# Side-chain requirements of an antibody Fv designed against 7,8-dihydroneopterin aldolase

The binder covered a largely helical surface of 7,8-dihydroneopterin aldolase from Saprospiraceae, where isoleucines lay among charged side chains beside a loop bearing glutamate and proline. All structures and changes in binding described here were computed, not measured in a laboratory.

Target sequence: MAKIKLDGMSFYAHHGYYTHERTRGNNYMVDVTVETNIDGAALDDDLHQTINYEIIYRICSDIMEEPCKLIETVAFRIAHEIKKTFPKLKNIVVVLHKIKPELGGPVQSAQIIYKLK

Starting antibody Fv: VH: EVQLVESGGGLVQPGGSLRLSCAASGFDLDESGMVWVRQAPGKGLEWVAFIRTNSDLKYYADTMKGRFTISRDNSKNTLYLQMNSLRAEDTAVYYCTRRDPTNTIFDVWGQGTLVTVSS VL: DIQMTQSPSSLSASVGDRVTITCSASSSIVLVYWYQQKPGKSPKPWIYRTSILASGVPSRFSGSGSGTDFTLTISSLQPEDFATYYCQHSHNGSMTFGQGTKVEIK

Binder residues carry the prefix H: (heavy chain) or L: (light chain), and target residues have none. Numbering is sequential along each chain. Each mutant was compared with the parent sequence, meaning the best design at that point.

## 1. H:p.Thr102Ser

The CDR-H3 mutation H:p.Thr102Ser ranked better than the starting design and was carried forward. Threonine had rested against Ile63 and Glu81, whereas serine kept only the Glu81 contact. A smaller, unbranched side chain may have fitted more easily, although the contacts alone did not explain the gain.

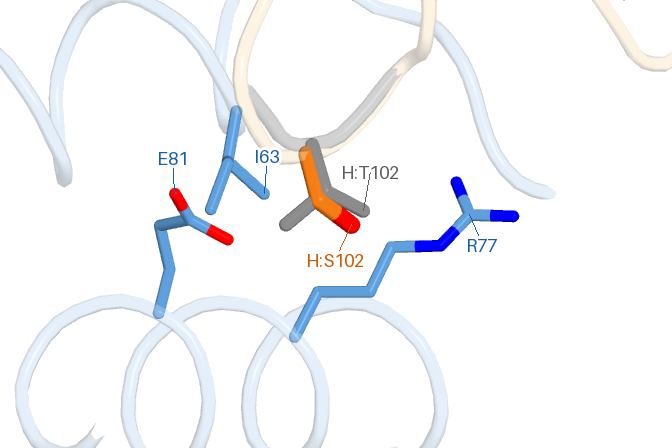
H:p.Thr102Ser beside Ile63, Arg77 and Glu81, with the old side chain in gray, the new one in orange and target residues in blue. Each close-up shows one of several predicted models, with close polar atoms joined by dashes; the discussion ignores those that don't recur across predictions.

## 2. H:p.Asn54Leu and H:p.Pro101Arg

When H:p.Asn54Leu in CDR-H2 was combined with H:p.Pro101Arg in CDR-H3, predicted affinity fell, and the pair was dropped. Leucine gave up asparagine's hydrogen bond to the Pro67 backbone but extended its packing from Arg22 and Pro67 to Cys68 and Lys69. H:Arg101 lay against Arg77, as proline had, but brought a like charge close to it. Repulsion was a plausible cause, though neither mutation was tested alone.

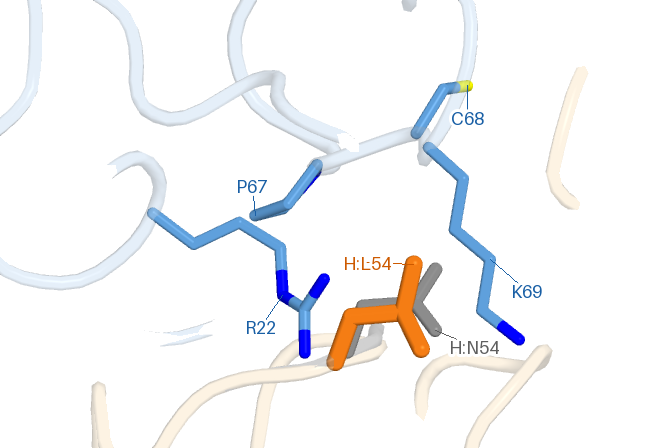
H:p.Asn54Leu with Arg22, Pro67, Cys68 and Lys69.

## 3. H:p.Pro101Ser and L:p.Leu31Asn

The mutant carrying H:p.Pro101Ser and, in CDR-L1, L:p.Leu31Asn ranked far worse and was discarded. H:Ser101 scarcely reached Arg77. L:Leu31 had packed against Ile55 and Arg58, whereas asparagine hydrogen-bonded to Arg58 and lost Ile55. The binder shifted, breaking the H:Arg52 salt bridge to Glu65 and the H:Thr53 backbone hydrogen bond to Glu66. The new polar contacts apparently could not make up for these losses.

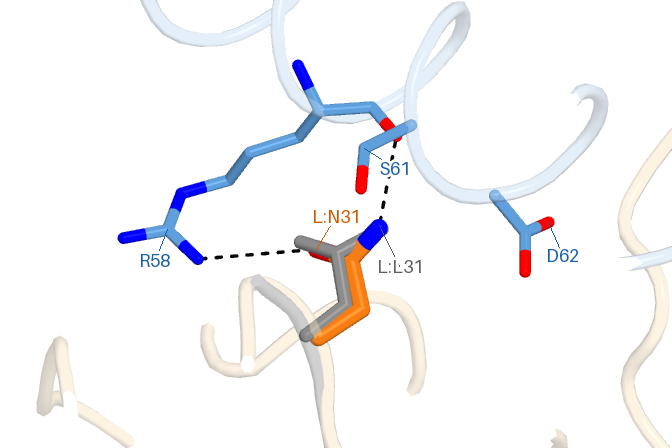
L:p.Leu31Asn near Arg58, Ser61 and Asp62, with the old binder superimposed on the new pose.

## 4. H:p.Gly33Asp

With H:p.Gly33Asp in CDR-H1, predicted affinity was far lower, so glycine was retained. Glycine had made no consistent target contact, and the mutant could not be placed reliably on the target. Added bulk and negative charge near Glu66 may have been responsible, but there were no dependable contacts to confirm this.

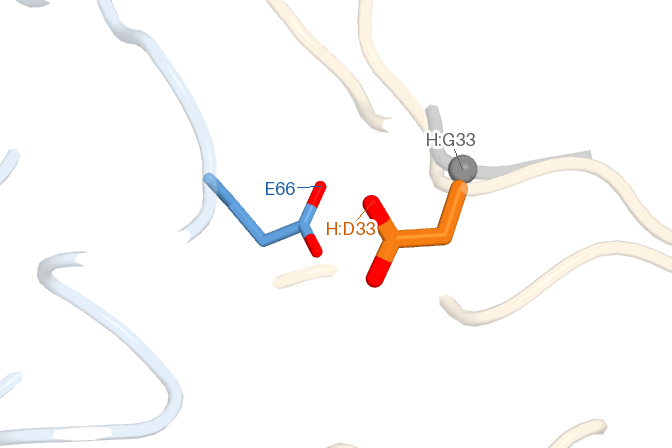
H:p.Gly33Asp near Glu66, with the mutant superimposed on the earlier design's pose.

## 5. H:p.Arg52Asp

The CDR-H2 charge reversal H:p.Arg52Asp made predicted affinity fall steeply and was rejected. Arginine had formed salt bridges with Glu65 and Glu66, while aspartate merely touched Glu66 and Pro67. The neighbouring H:Thr53 and H:Asn54 also lost hydrogen bonds. New links from H:Gly33 to Glu66 and from H:Asp56 to Arg22 did not compensate, suggesting that this acidic patch called for a positive partner.

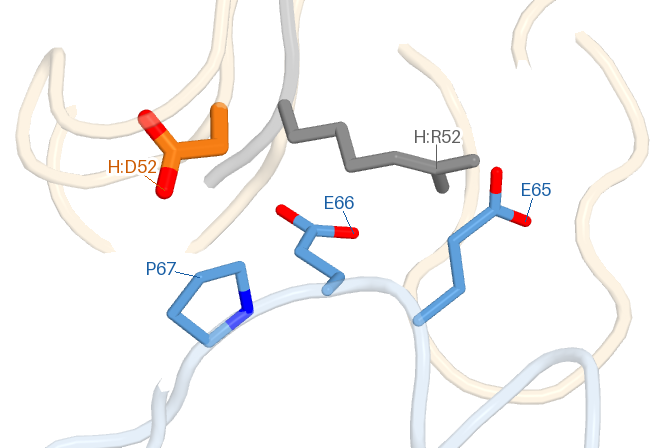
H:p.Arg52Asp with Glu65, Glu66 and Pro67.

## 6. H:p.Pro101Glu and L:p.Ser90Pro

Together, H:p.Pro101Glu and the CDR-L3 mutation L:p.Ser90Pro ranked far worse, leaving the parent sequence unchanged. H:Pro101 had rested on Arg77 and L:Ser90 had grazed Arg58, but the mutant's placement was uncertain. Glutamate could in principle pair with Arg77, yet removing one proline and introducing another may have reshaped the loops.

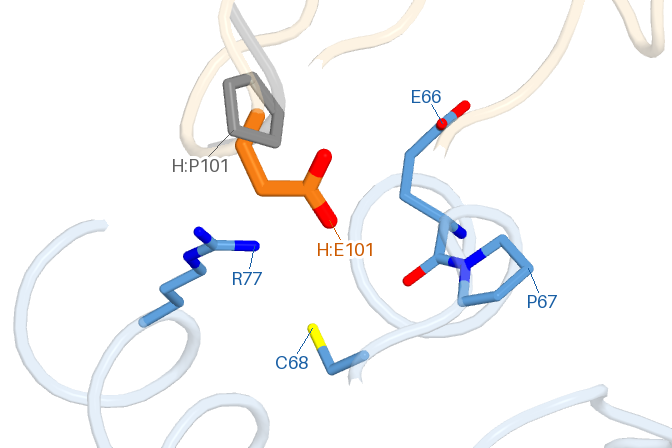
H:p.Pro101Glu overlaid on the earlier design's pose, near Glu66, Pro67, Cys68 and Arg77.

## 7. H:p.Asn54Leu and L:p.Leu31Phe

When H:p.Asn54Leu was paired with L:p.Leu31Phe, predicted affinity rose, and both entered the parent sequence. H:Leu54 again traded a hydrogen bond for packing against Cys68 and Lys69. L:Phe31 kept Ile55 and Arg58 and also reached Ile59, while L:Val30 gained contact with Arg58. Broader nonpolar packing probably helped, though the credit could not be divided. The result also pointed to H:Arg101 as the likelier liability in mutant 2.

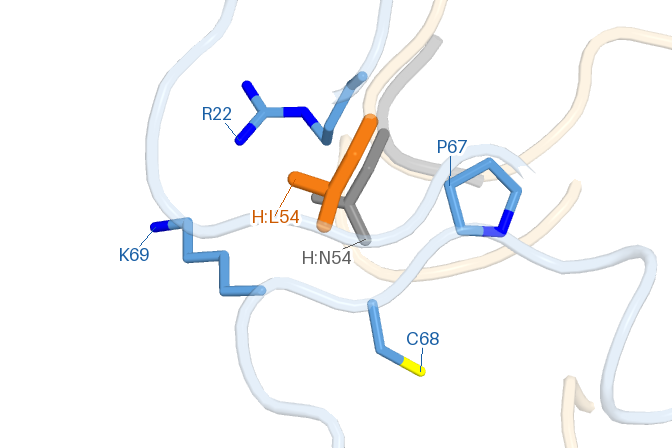
H:p.Asn54Leu beside Arg22, Pro67, Cys68 and Lys69.

## 8. H:p.Thr53Ser and H:p.Thr104Met

The mutant with H:p.Thr53Ser in CDR-H2 and H:p.Thr104Met in CDR-H3 had higher predicted affinity and became the parent sequence. Serine preserved threonine's hydrogen bonds to Glu66 and the Pro67 backbone and now also packed against Glu66, which gained a hydrogen bond from the H:Gly33 backbone. Methionine kept the Asp62 contact and added Ile63. Either a closer fit around Glu66 or the longer hydrophobic side chain could have contributed.

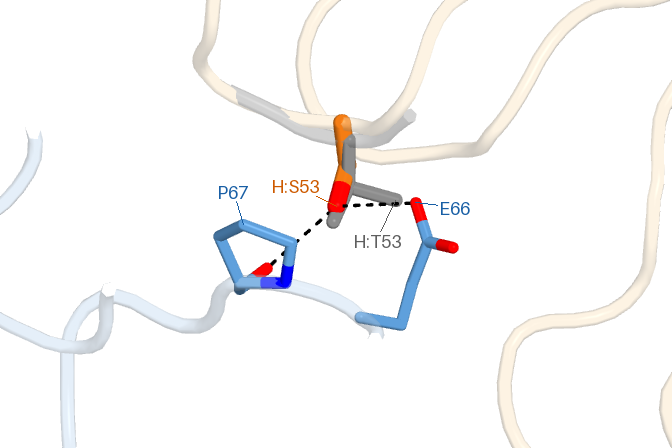
H:p.Thr53Ser with Glu66 and Pro67.

## 9. H:p.Leu54Asn and H:p.Ser102Gly

The reversion H:p.Leu54Asn, made alongside H:p.Ser102Gly, ranked worse and was not kept. Asparagine lost Cys68 and Lys69, and glycine only brushed Arg77 and Glu81, against which serine had packed in the parent sequence. H:Arg52 also lost its salt bridge to Glu66. Thinner packing at either mutated site may have loosened the interface.

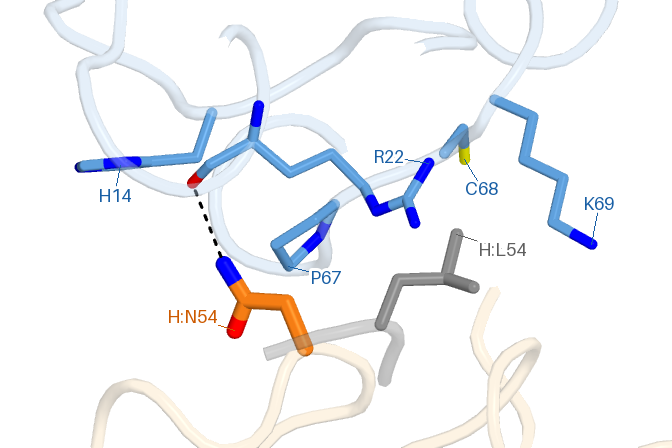
H:p.Leu54Asn with His14, Arg22, Pro67, Cys68 and Lys69.

## 10. H:p.Leu54Thr and L:p.His91Arg

With H:p.Leu54Thr and the CDR-L3 mutation L:p.His91Arg, predicted affinity was lower, and the parent sequence stood. H:Thr54 lacked leucine's reach to Cys68 and Lys69 and its backbone hydrogen bond to Arg22. Histidine had hardly met Arg58, whereas L:Arg91 pressed a like charge against it. H:Asp30 replaced H:Glu31 as the partner of Lys69, and H:Arg52 lost Glu65. Both reduced packing and repulsion were plausible causes.

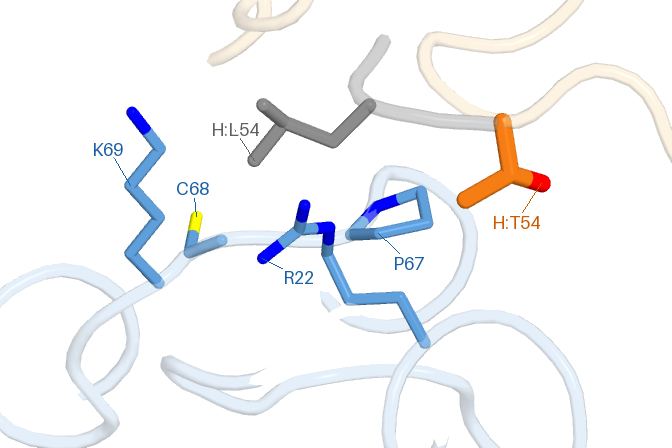
H:p.Leu54Thr with Arg22, Pro67, Cys68 and Lys69.

## 11. H:p.Leu54Ile and H:p.Ser102Thr

The combination of H:p.Leu54Ile and H:p.Ser102Thr ranked worse and was set aside. Isoleucine contacted the same residues as leucine, while threonine kept Glu81 but lost Arg77. Elsewhere, a salt bridge formed between L:Arg49 and Asp62, and the one between H:Glu31 and Lys69 broke. Because mutant 1 had isolated a preference for serine, H:Thr102 was the likelier cause, although a cost from isoleucine could not be excluded.

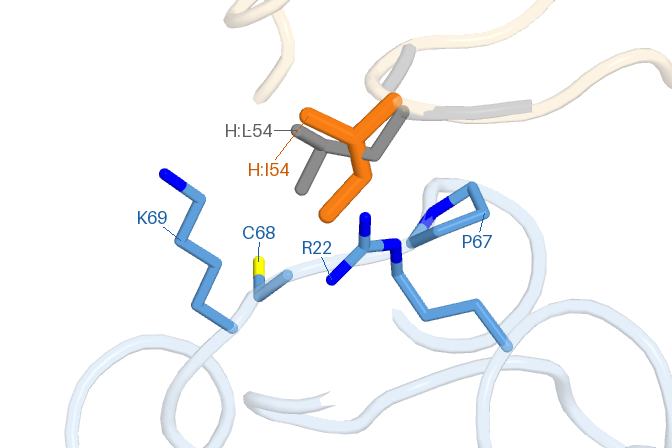
H:p.Leu54Ile with Arg22, Pro67, Cys68 and Lys69.

## 12. H:p.Asn103Pro

After H:p.Asn103Pro in CDR-H3, predicted affinity fell, so asparagine stayed. Both residues made only glancing contact with Glu81. H:Ser102 gained a hydrogen bond to Glu81, but H:Gly33 lost its bond to Glu66. The effect was probably indirect, perhaps arising from proline's constraint on the loop backbone.

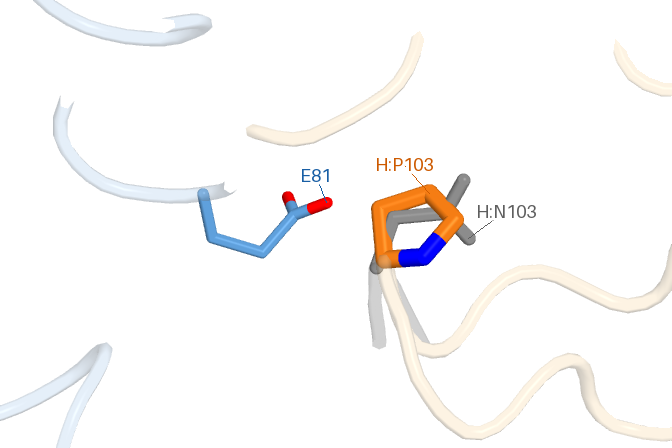
H:p.Asn103Pro beside Glu81.

## 13. H:p.Pro101Ile and H:p.Asn103Ser

Introducing H:p.Pro101Ile with H:p.Asn103Ser gave lower predicted affinity, and neither was adopted. Isoleucine retained Arg77 and, along with H:Met104, gained contact with Glu66. Serine, like asparagine, only skimmed Glu81. However, Glu66 lost its hydrogen bond from H:Gly33 and its packing with H:Ser53, suggesting that nonpolar bulk had disturbed the polar setting of this carboxylate.

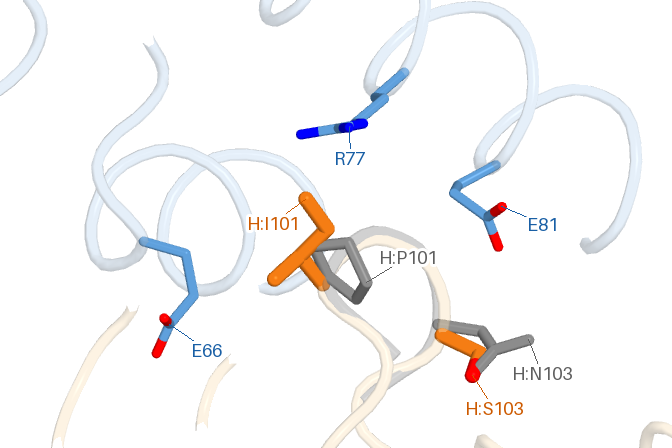
H:p.Pro101Ile and H:p.Asn103Ser with Glu66, Arg77 and Glu81.

## 14. L:p.Tyr48Asn and L:p.Arg49Met

The framework mutation L:p.Tyr48Asn, combined with L:p.Arg49Met in CDR-L2, ranked far worse and was rejected. Asparagine lost tyrosine's faint contacts with Glu81 and Lys84. Methionine still lay against Ile59 and touched Glu81, but could not reproduce arginine's salt bridge to it. H:Ser102 also lost its packing against Arg77 and Glu81, as did L:Val30 against Ile55. The missing charge was a likely cause, though the tyrosine may also have supported nearby loops.

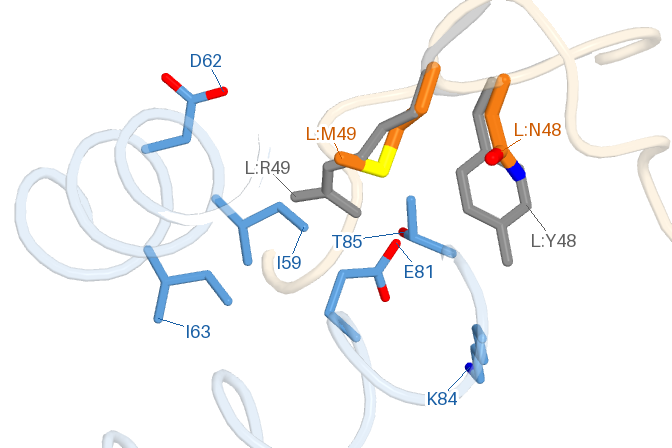
L:p.Arg49Met and L:p.Tyr48Asn with Ile59, Asp62, Ile63, Glu81, Lys84 and Thr85.

## The final design and the target's preferences

Mutant 8 was the best design overall and ranked far better than the start. It carried H:p.Thr53Ser, H:p.Asn54Leu, H:p.Thr102Ser, H:p.Thr104Met and L:p.Leu31Phe.

Final sequence: VH: EVQLVESGGGLVQPGGSLRLSCAASGFDLDESGMVWVRQAPGKGLEWVAFIRSLSDLKYYADTMKGRFTISRDNSKNTLYLQMNSLRAEDTAVYYCTRRDPSNMIFDVWGQGTLVTVSS VL: DIQMTQSPSSLSASVGDRVTITCSASSSIVFVYWYQQKPGKSPKPWIYRTSILASGVPSRFSGSGSGTDFTLTISSLQPEDFATYYCQHSHNGSMTFGQGTKVEIK

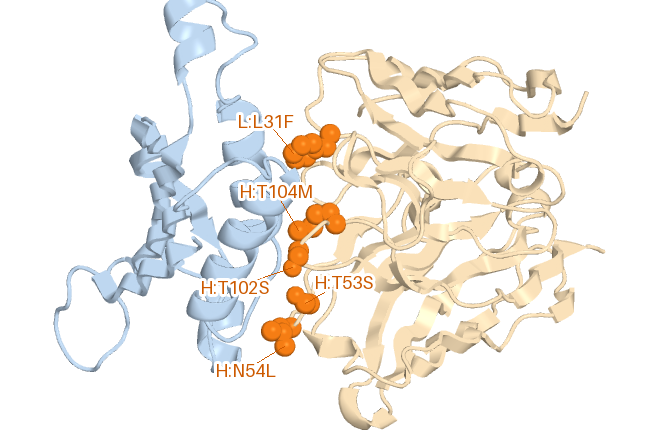
The whole final complex, with the target in pale blue, the binder in pale orange and side chains that differ from the start as orange spheres.

The predictions favored positive side chains opposite the target's glutamates, most clearly H:Arg52 at Glu65 and Glu66, and probably L:Arg49 at Glu81. H:Arg99 also paired with Glu66 but was never varied. Small residues suited the surroundings of these glutamates, namely H:Gly33, H:Ser102 and possibly H:Ser53. On the evidence of paired mutations, larger hydrophobic residues were favored elsewhere: H:Leu54 across Pro67 to Lys69, L:Phe31 on Ile55 and Ile59, and H:Met104 on Ile63.

The predictions also favored keeping H:Pro101 against Arg77, although every replacement came with a second mutation. They disfavored aspartate at H:33 or H:52, proline at H:103, and designs that gave up nonpolar packing or placed arginine directly against Arg58 or Arg77.